Binding this site on a PRC-barrel domain-containing protein is a problem of mixed chemistry. Acidic and basic side chains sit among hydrophobic ones across strands, helices and loops, and any polar group that a binder covers needs a partner to replace the water it loses. The binder here is a nanobody, numbered sequentially along its chain, as is the target. All structures and effects on binding are computed estimates, and none has been tested by experiment.

The target sequence: MVSMLAEITELYDTKVYSDKGILIGAVKDIILDTDEQSIYGLYIENTNQDLVEGGSAISIPFRWIKAVGEIILLKKFPQKVKVPQTKDEI

The starting nanobody, our initial running best: DVQLVESGGGLVQAGGSLRLSCAASGFTFFNNSMYWGRQAPGKGREWVSDISFLGTRTYYASSVKGRFTISRDNAKNTLYLQMNNLKPEDTALYYCVKRINYILEVDYVWGQGTQVTVSS

In silico complex, binder last:
């Protein structure tokens, strides 16, 4: 169950784990959907290269979260994420 | 249409200061974290700084930390970069940047940039 009363500042820097318990990375930013008055998801950079090609930044939809506590656990995550070759990096 | 229009660049002597501005339109500014990037002559694009949508979290590249200050005015849809104690190596085209979030992927929209030239 995801807690809807968590403070946004507590989510920053929280470690995020895949459904298989593998570290993906830490929350860098929270993505809002103000049209829906909701949280769209989490932005993570410097990701685990074993899961995300090149350690590229990703966004994870909020609906993929299984639990939020001292860490964030996802209920699903693909085995490997590919990054387009021409993607700009910042 | 997302539009990012940078201004405030120019020629300045080393040790001087400049304040860059970015006028943003075509998206909800106050729910977006924002970035400054730069590209020096003959080099690739480089992250400079970013700021959370609330303005409460700021981040800087090590080369500019302590000299540059990112800020935002959500009422004016404007992003700022205060650059103090400028060095010749800060010479670059400076860009305002917005992240676009997709499932398991991100992309970016870059403005056209404003030139900063620091003479010794």
């Amino acid at each position: 169950m995801v807690s809807m009363l968590a403070e946004i500042t507590e989510l920053y820097d929280t470690k995020v784990y895949s459904d298989k318990g593998i570290l993906i990375g830490a929350v860098k930013d929270i993505i809002l959907d103000t049209d829906e008055q909701s949280i769209y998801g989490l932005y993570i950079e410097n990701t685990n290269q074993d899961l995300v090609e090149g350690g590229s930044a990703i966004s994870i939809p909020f609906r993929w979260i299984k639990a939020v506590g001292e860490i964030i656990l996802l209920k699903k995550f693909p085995q490997k994420v590919k990054v387009p070759q021409t993607k700009d990096e910042i | 249409d997302v539009q990012l229009v940078e201004s405030g660049g120019g020629l300045v002597q080393a040790g001087g200061s400049l304040r860059l501005s970015c006028a943003a339109s075509g998206f909800t500014f106050f729910n977006n974290s924002m970035y400054w990037g730069r590209q020096a002559p003959g080099k690739g694009r480089e992250w400079v700084s970013d700021i959370s949508f609330l303005g409460t979290r700021t981040y800087y590249a090590s080369s500019v930390k302590g000299r540059f200050t990112i800020s935002r005015d959500n009422a004016k849809n404007t992003l700022y970069l205060q650059m103090n104690n400028l060095k010749p190596e800060d010479t670059a085209l400076y860009y305002c940047v917005k992240r676009i979030n997709y499932i398991l992927e991100v992309d970016y929209v870059w403005g056209q940039g404003t030139q900063v030239t620091v003479s010794s």

The first mutant is S52N, in the binder's CDR2 loop, where serine only grazes target Y12. The mutation renders the binder more potent in prediction. Asparagine lies against Y12 and hydrogen-bonds to it, so its extra reach probably outweighs a hydrogen bond lost between binder N31 and target T34. S52N is carried forward.

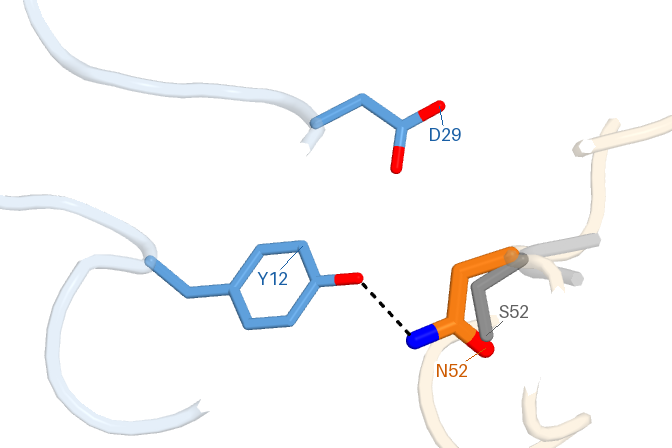
S52N near target Y12 and D29, with the old side chain gray, the new one orange and target residues blue. Here and below, any dashes link polar atoms that lie close in one sampled model; a bond that most other predictions lack is treated as absent in the text.

R99M replaces a CDR3 arginine that forms a salt bridge with target D29 and rests on target Y43. Edited this way, the binder is expected to bind far less strongly. No reliable complex emerges. Methionine is long but uncharged, which suggests that pairing with D29 is what matters.

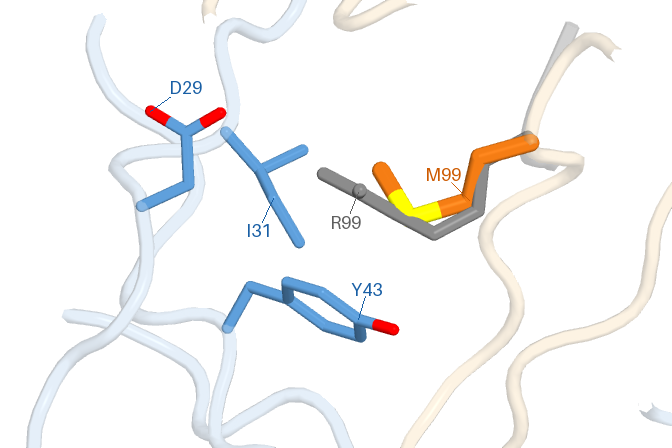
R99M with target D29, I31 and Y43.

F53L changes a CDR2 ring that sits against target L32. With it, the binder likely ranks below the running best in predicted affinity. Leucine still reaches L32, but neighboring binder N52 stops packing against target Y12. The flat phenyl ring may fill this space better.

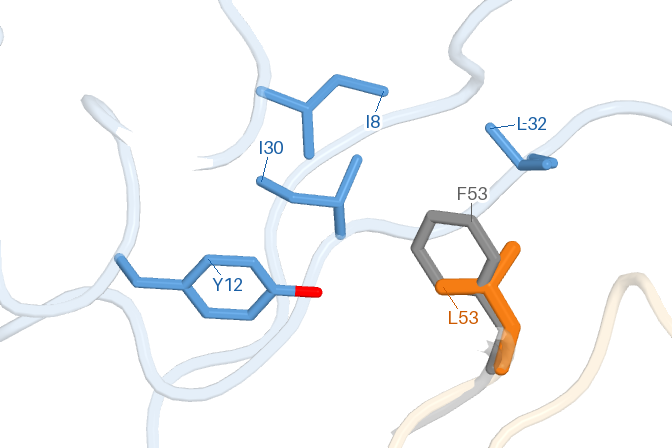
F53L with target I8, Y12, I30 and L32.

N101G removes a CDR3 side chain that touches target I31 and S59 and hydrogen-bonds to the latter. The computed effect is strongly unfavorable, and the binder cannot be placed with confidence. Glycine presumably gives up those contacts while making the loop floppier.

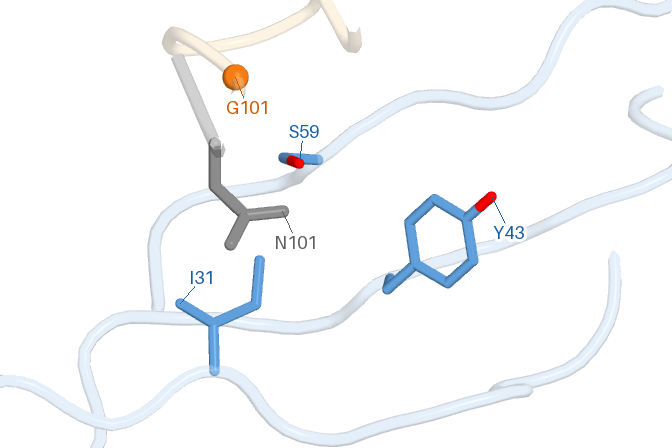
N101G with target I31, Y43 and S59.

Now examine Y35V, in CDR1, where tyrosine meets target I90. Predicted binding is greatly diminished, with no dependable bound structure. Valine is hydrophobic, but it may be too short to reach I90 or to support the binder's own loops.

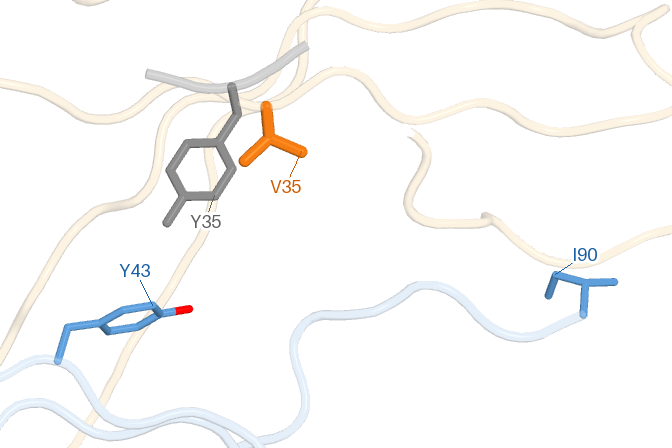
Y35V with target Y43 and I90.

N101P returns to the asparagine that contacts target I31 and S59. This mutant underperforms the running best in modeled binding. Proline keeps I31 and adds target Y40 but loses the hydrogen bond to S59, which the backbones of binder Y102 and E105 now engage. That partial compensation may explain why proline costs less than glycine.

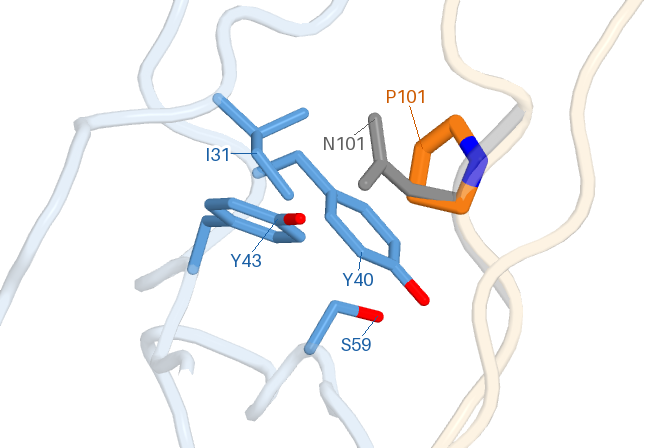
N101P with target I31, Y40, Y43 and S59.

Y108V alters a CDR3 tyrosine lying against target E89 and I90. The mutation is predicted to render the binder much less potent. There is no trustworthy pose to inspect, but a small branched side chain plausibly cannot replace the ring's broad surface.

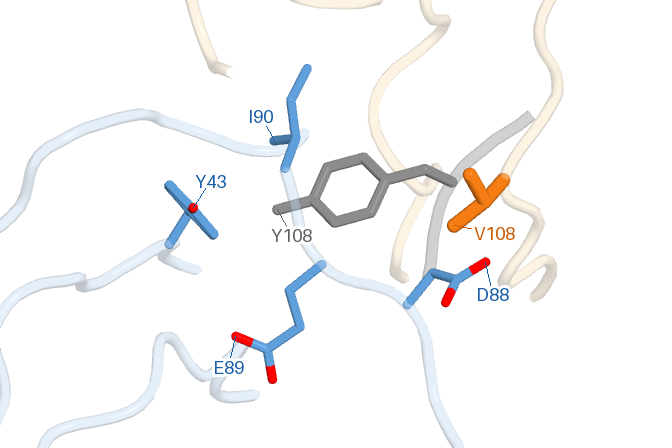
Y108V, overlaid on the earlier design's pose, with target Y43, D88, E89 and I90.

S33D changes a CDR1 serine that hydrogen-bonds to target D29. The edited binder is expected to bind far more weakly, and its placement becomes uncertain. Aspartate would put one negative charge beside another, probably turning an attraction into a repulsion.

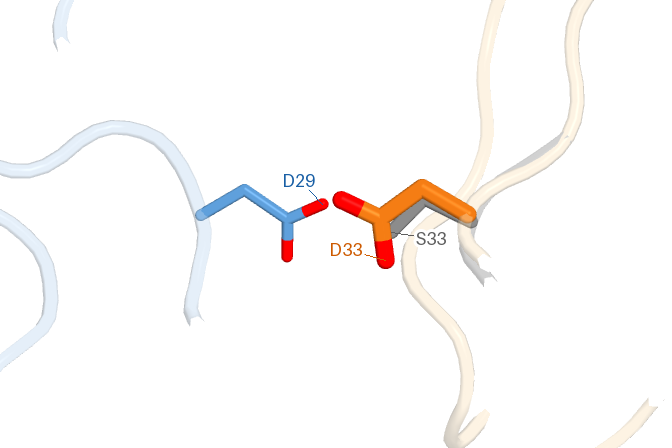
S33D, overlaid on the earlier design's pose, with target D29.

L104Y acts on a CDR3 leucine that nestles among target W64, F77, P78 and V81 while pairing backbone to backbone with target S59. The mutant ranks far below the running best in predicted binding. The backbone bond survives, but binder residues 103 and 104 both leave W64, and binder N101 loses its hydrogen bond to S59. The larger, more polar ring seems to displace the loop.

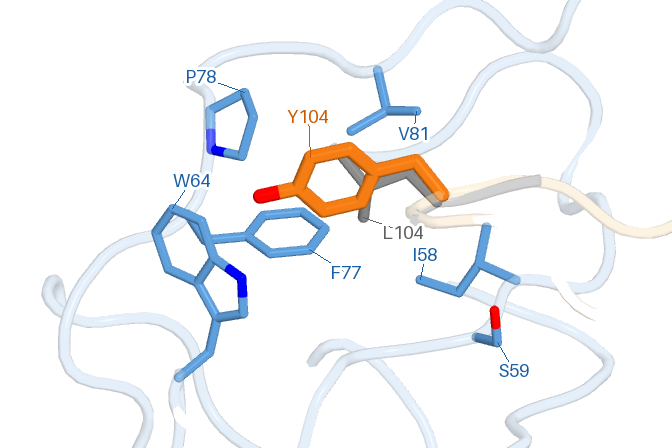
L104Y with target S59, W64, F77, P78 and V81.

F53W enlarges the binder ring that touches target L32. Its modeled effect on binding is unfavorable. Tryptophan keeps L32, reaches target I8 and hydrogen-bonds to the backbone of target I30, yet binder N52 again loses its packing against target Y12. Since smaller and larger replacements both fall short, phenylalanine's shape may suit its neighbors best.

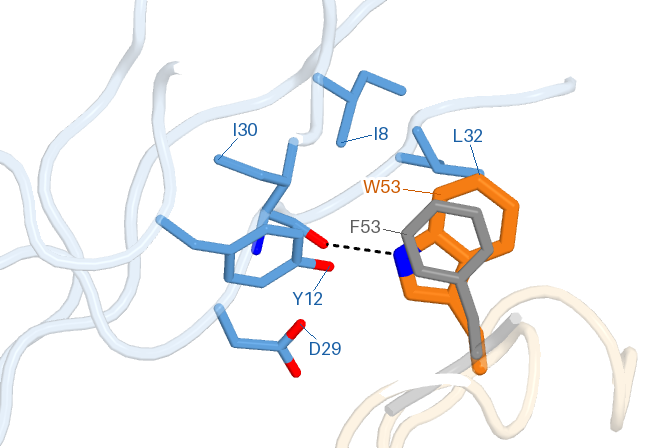
F53W with target I8, Y12, I30 and L32.

Consider L104W, at the leucine in the target's hydrophobic cluster around W64 and F77. Computed binding is sharply diminished. Tryptophan retains leucine's contacts and adds target I58 and I60. However, binder N101 loses its hydrogen bond to target S59, and binder N52 and I103 lose their packing against target Y12 and W64, respectively. A bulky residue can apparently gain contacts at the expense of the wider interface.

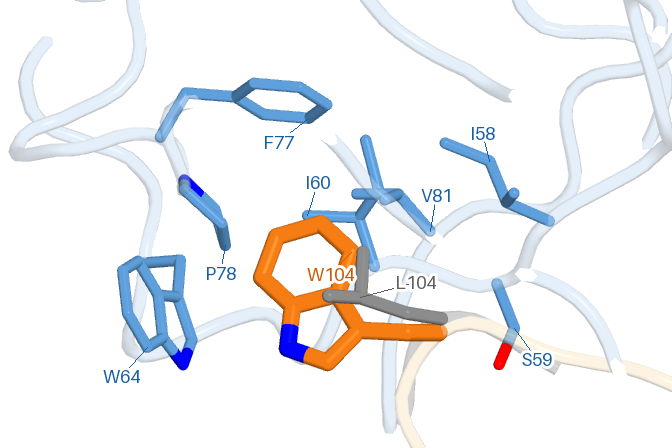
L104W with target I58, S59, I60, W64, F77, P78 and V81.

N31P replaces a CDR1 asparagine resting against target L32. The binder carrying it is predicted to underperform the running best by a wide margin, and it settles into no convincing pose. Proline restricts the backbone and lacks an amide hydrogen, so it may distort this loop.

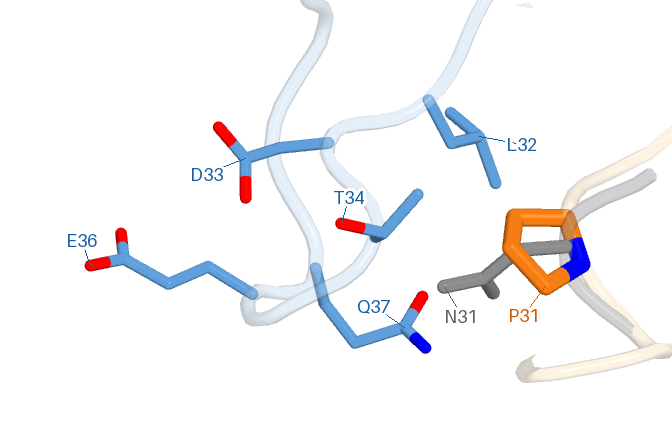
N31P, overlaid on the earlier design's pose, with target L32, D33 and T34.

R57V exchanges a CDR2 arginine that lies along target Y12 and forms a salt bridge with target D13. It renders the binder less potent in the model. Valine preserves the Y12 contact, and binder Y108 gains a hydrogen bond to target Y43, so the missing charge pair is the likely cost.

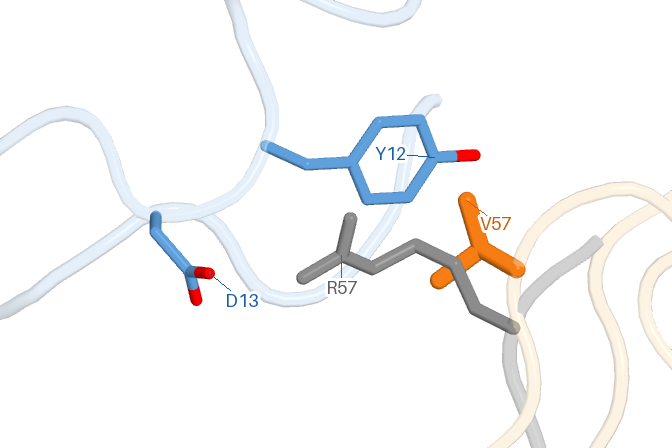
R57V with target Y12 and D13.

I103M changes a CDR3 isoleucine touching target P61 and W64. With this mutation, the binder is expected to bind less strongly. Methionine touches the same residues, so the local contacts do not explain the result. Its flexibility may contribute, as may lost packing between binder N52 and target Y12.

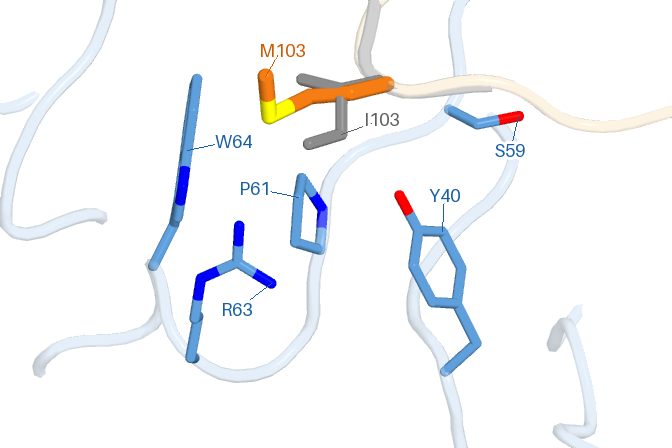
I103M with target Y40, P61, R63 and W64.

L104T revisits the leucine surrounded by target W64, F77, P78 and V81. The binder likely ranks far below the running best in computed affinity, and no credible complex forms in the model. Threonine is probably too short and polar here. Together with the aromatic mutants, it suggests a need for both leucine's size and its hydrophobicity.

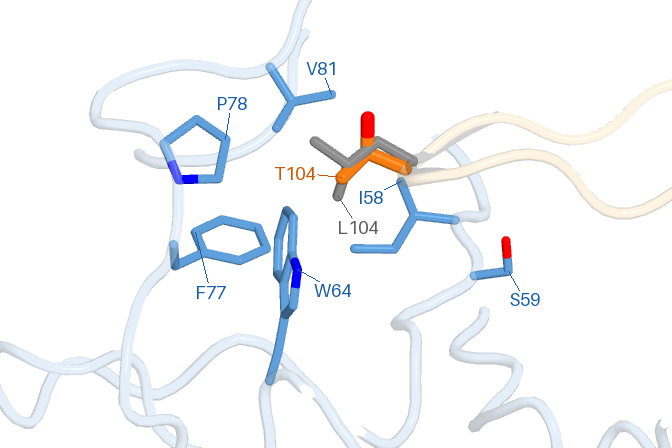
L104T with target W64, F77, P78 and V81.

F30S replaces a CDR1 phenylalanine that has no persistent contact with the target. The predicted effect is favorable for binding. Serine makes no lasting contact either, so the interface offers no explanation, though a change in the loop's preferred shape is possible. F30S joins S52N in the running best.

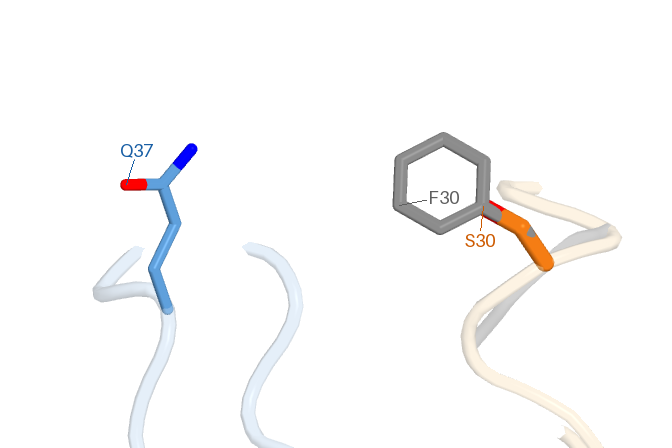
F30S with target Q37.

Here R99M is examined on this updated background, where the arginine still engages target D29 and Y43. Modeled binding is again greatly diminished, with no reliable pose. The apparent need for this salt bridge persists after the change in CDR1.

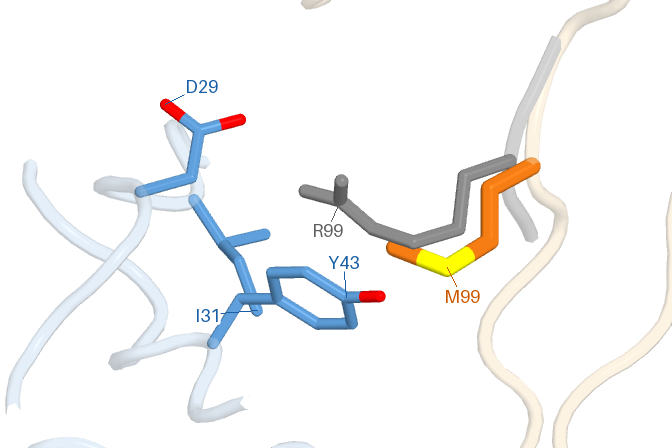
R99M, overlaid on the earlier design's pose, with target D29, I31 and Y43.

I103D puts a charge where isoleucine meets target P61 and W64. This mutant roughly matches the running best in predicted binding. Aspartate keeps P61 and gives up W64, while gaining hydrogen bonds to target Y40 and a salt bridge with target R63. Polar interactions seem to repay the lost hydrophobic contact. The running best retains isoleucine.

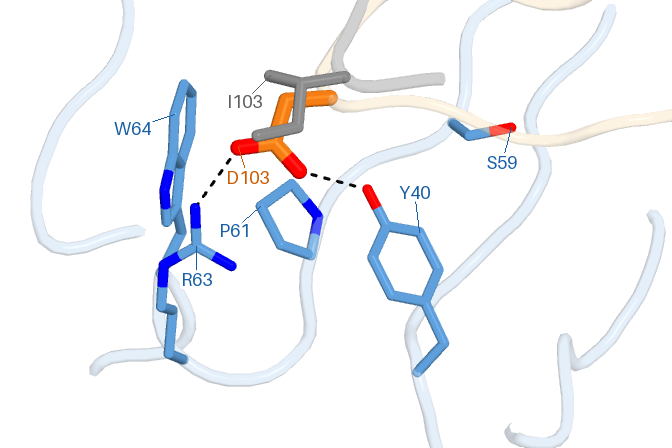
I103D with target Y40, P61, R63 and W64.

E105S shortens a CDR3 glutamate that leans on target P84. The mutation is predicted to render the binder more potent. Serine contacts target Q85, binder I103 reaches target D88, and binder N31 hydrogen-bonds to the backbone of target T34. Removing a negative charge may let the target's acidic tail come closer. E105S is kept.

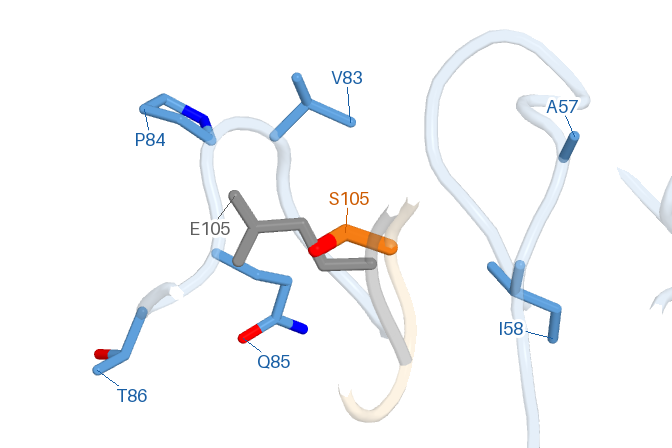
E105S with target V83, P84, Q85 and T86.

The best design overall is F30S/S52N/E105S, which ranks far above the start in predicted binding and has a confidently modeled interface.

Its sequence: DVQLVESGGGLVQAGGSLRLSCAASGFTFSNNSMYWGRQAPGKGREWVSDINFLGTRTYYASSVKGRFTISRDNAKNTLYLQMNNLKPEDTALYYCVKRINYILSVDYVWGQGTQVTVSS

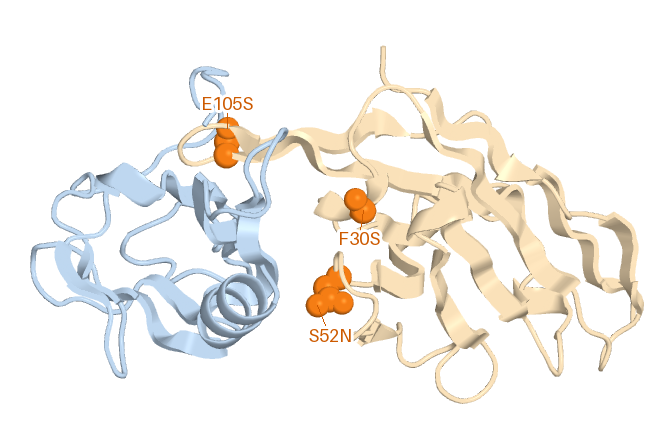
The final complex, with the target pale blue, the binder pale orange and the F30S/S52N/E105S side chains as orange spheres.

The predictions favor a binder that answers this target's charges precisely. Binder R99 and the small, neutral S33 serve target D29, while binder R57 and D50 pair with target D13 and K28. Asparagines at binder positions 52 and 101 combine packing with hydrogen bonds to target Y12 and S59. For the hydrophobic patches, fit appears to count more than bulk: phenylalanine at binder 53 against target L32, and leucine at binder 104 among target W64, F77, P78 and V81. Binder position 103 accepts either isoleucine or aspartate, but does less well with methionine.

They also favor serine at binder positions 30 and 105, and tyrosine over valine at 35 and 108. The tyrosines' roles are less certain, since neither retains its contact with target I90 in the final model, where binder Y108 hydrogen-bonds to target Y43. The changes to avoid in the binder are losing the positive charge at 57 or 99, an acid at 33, proline at 31, glycine or proline at 101, and aromatic or small polar side chains at 104.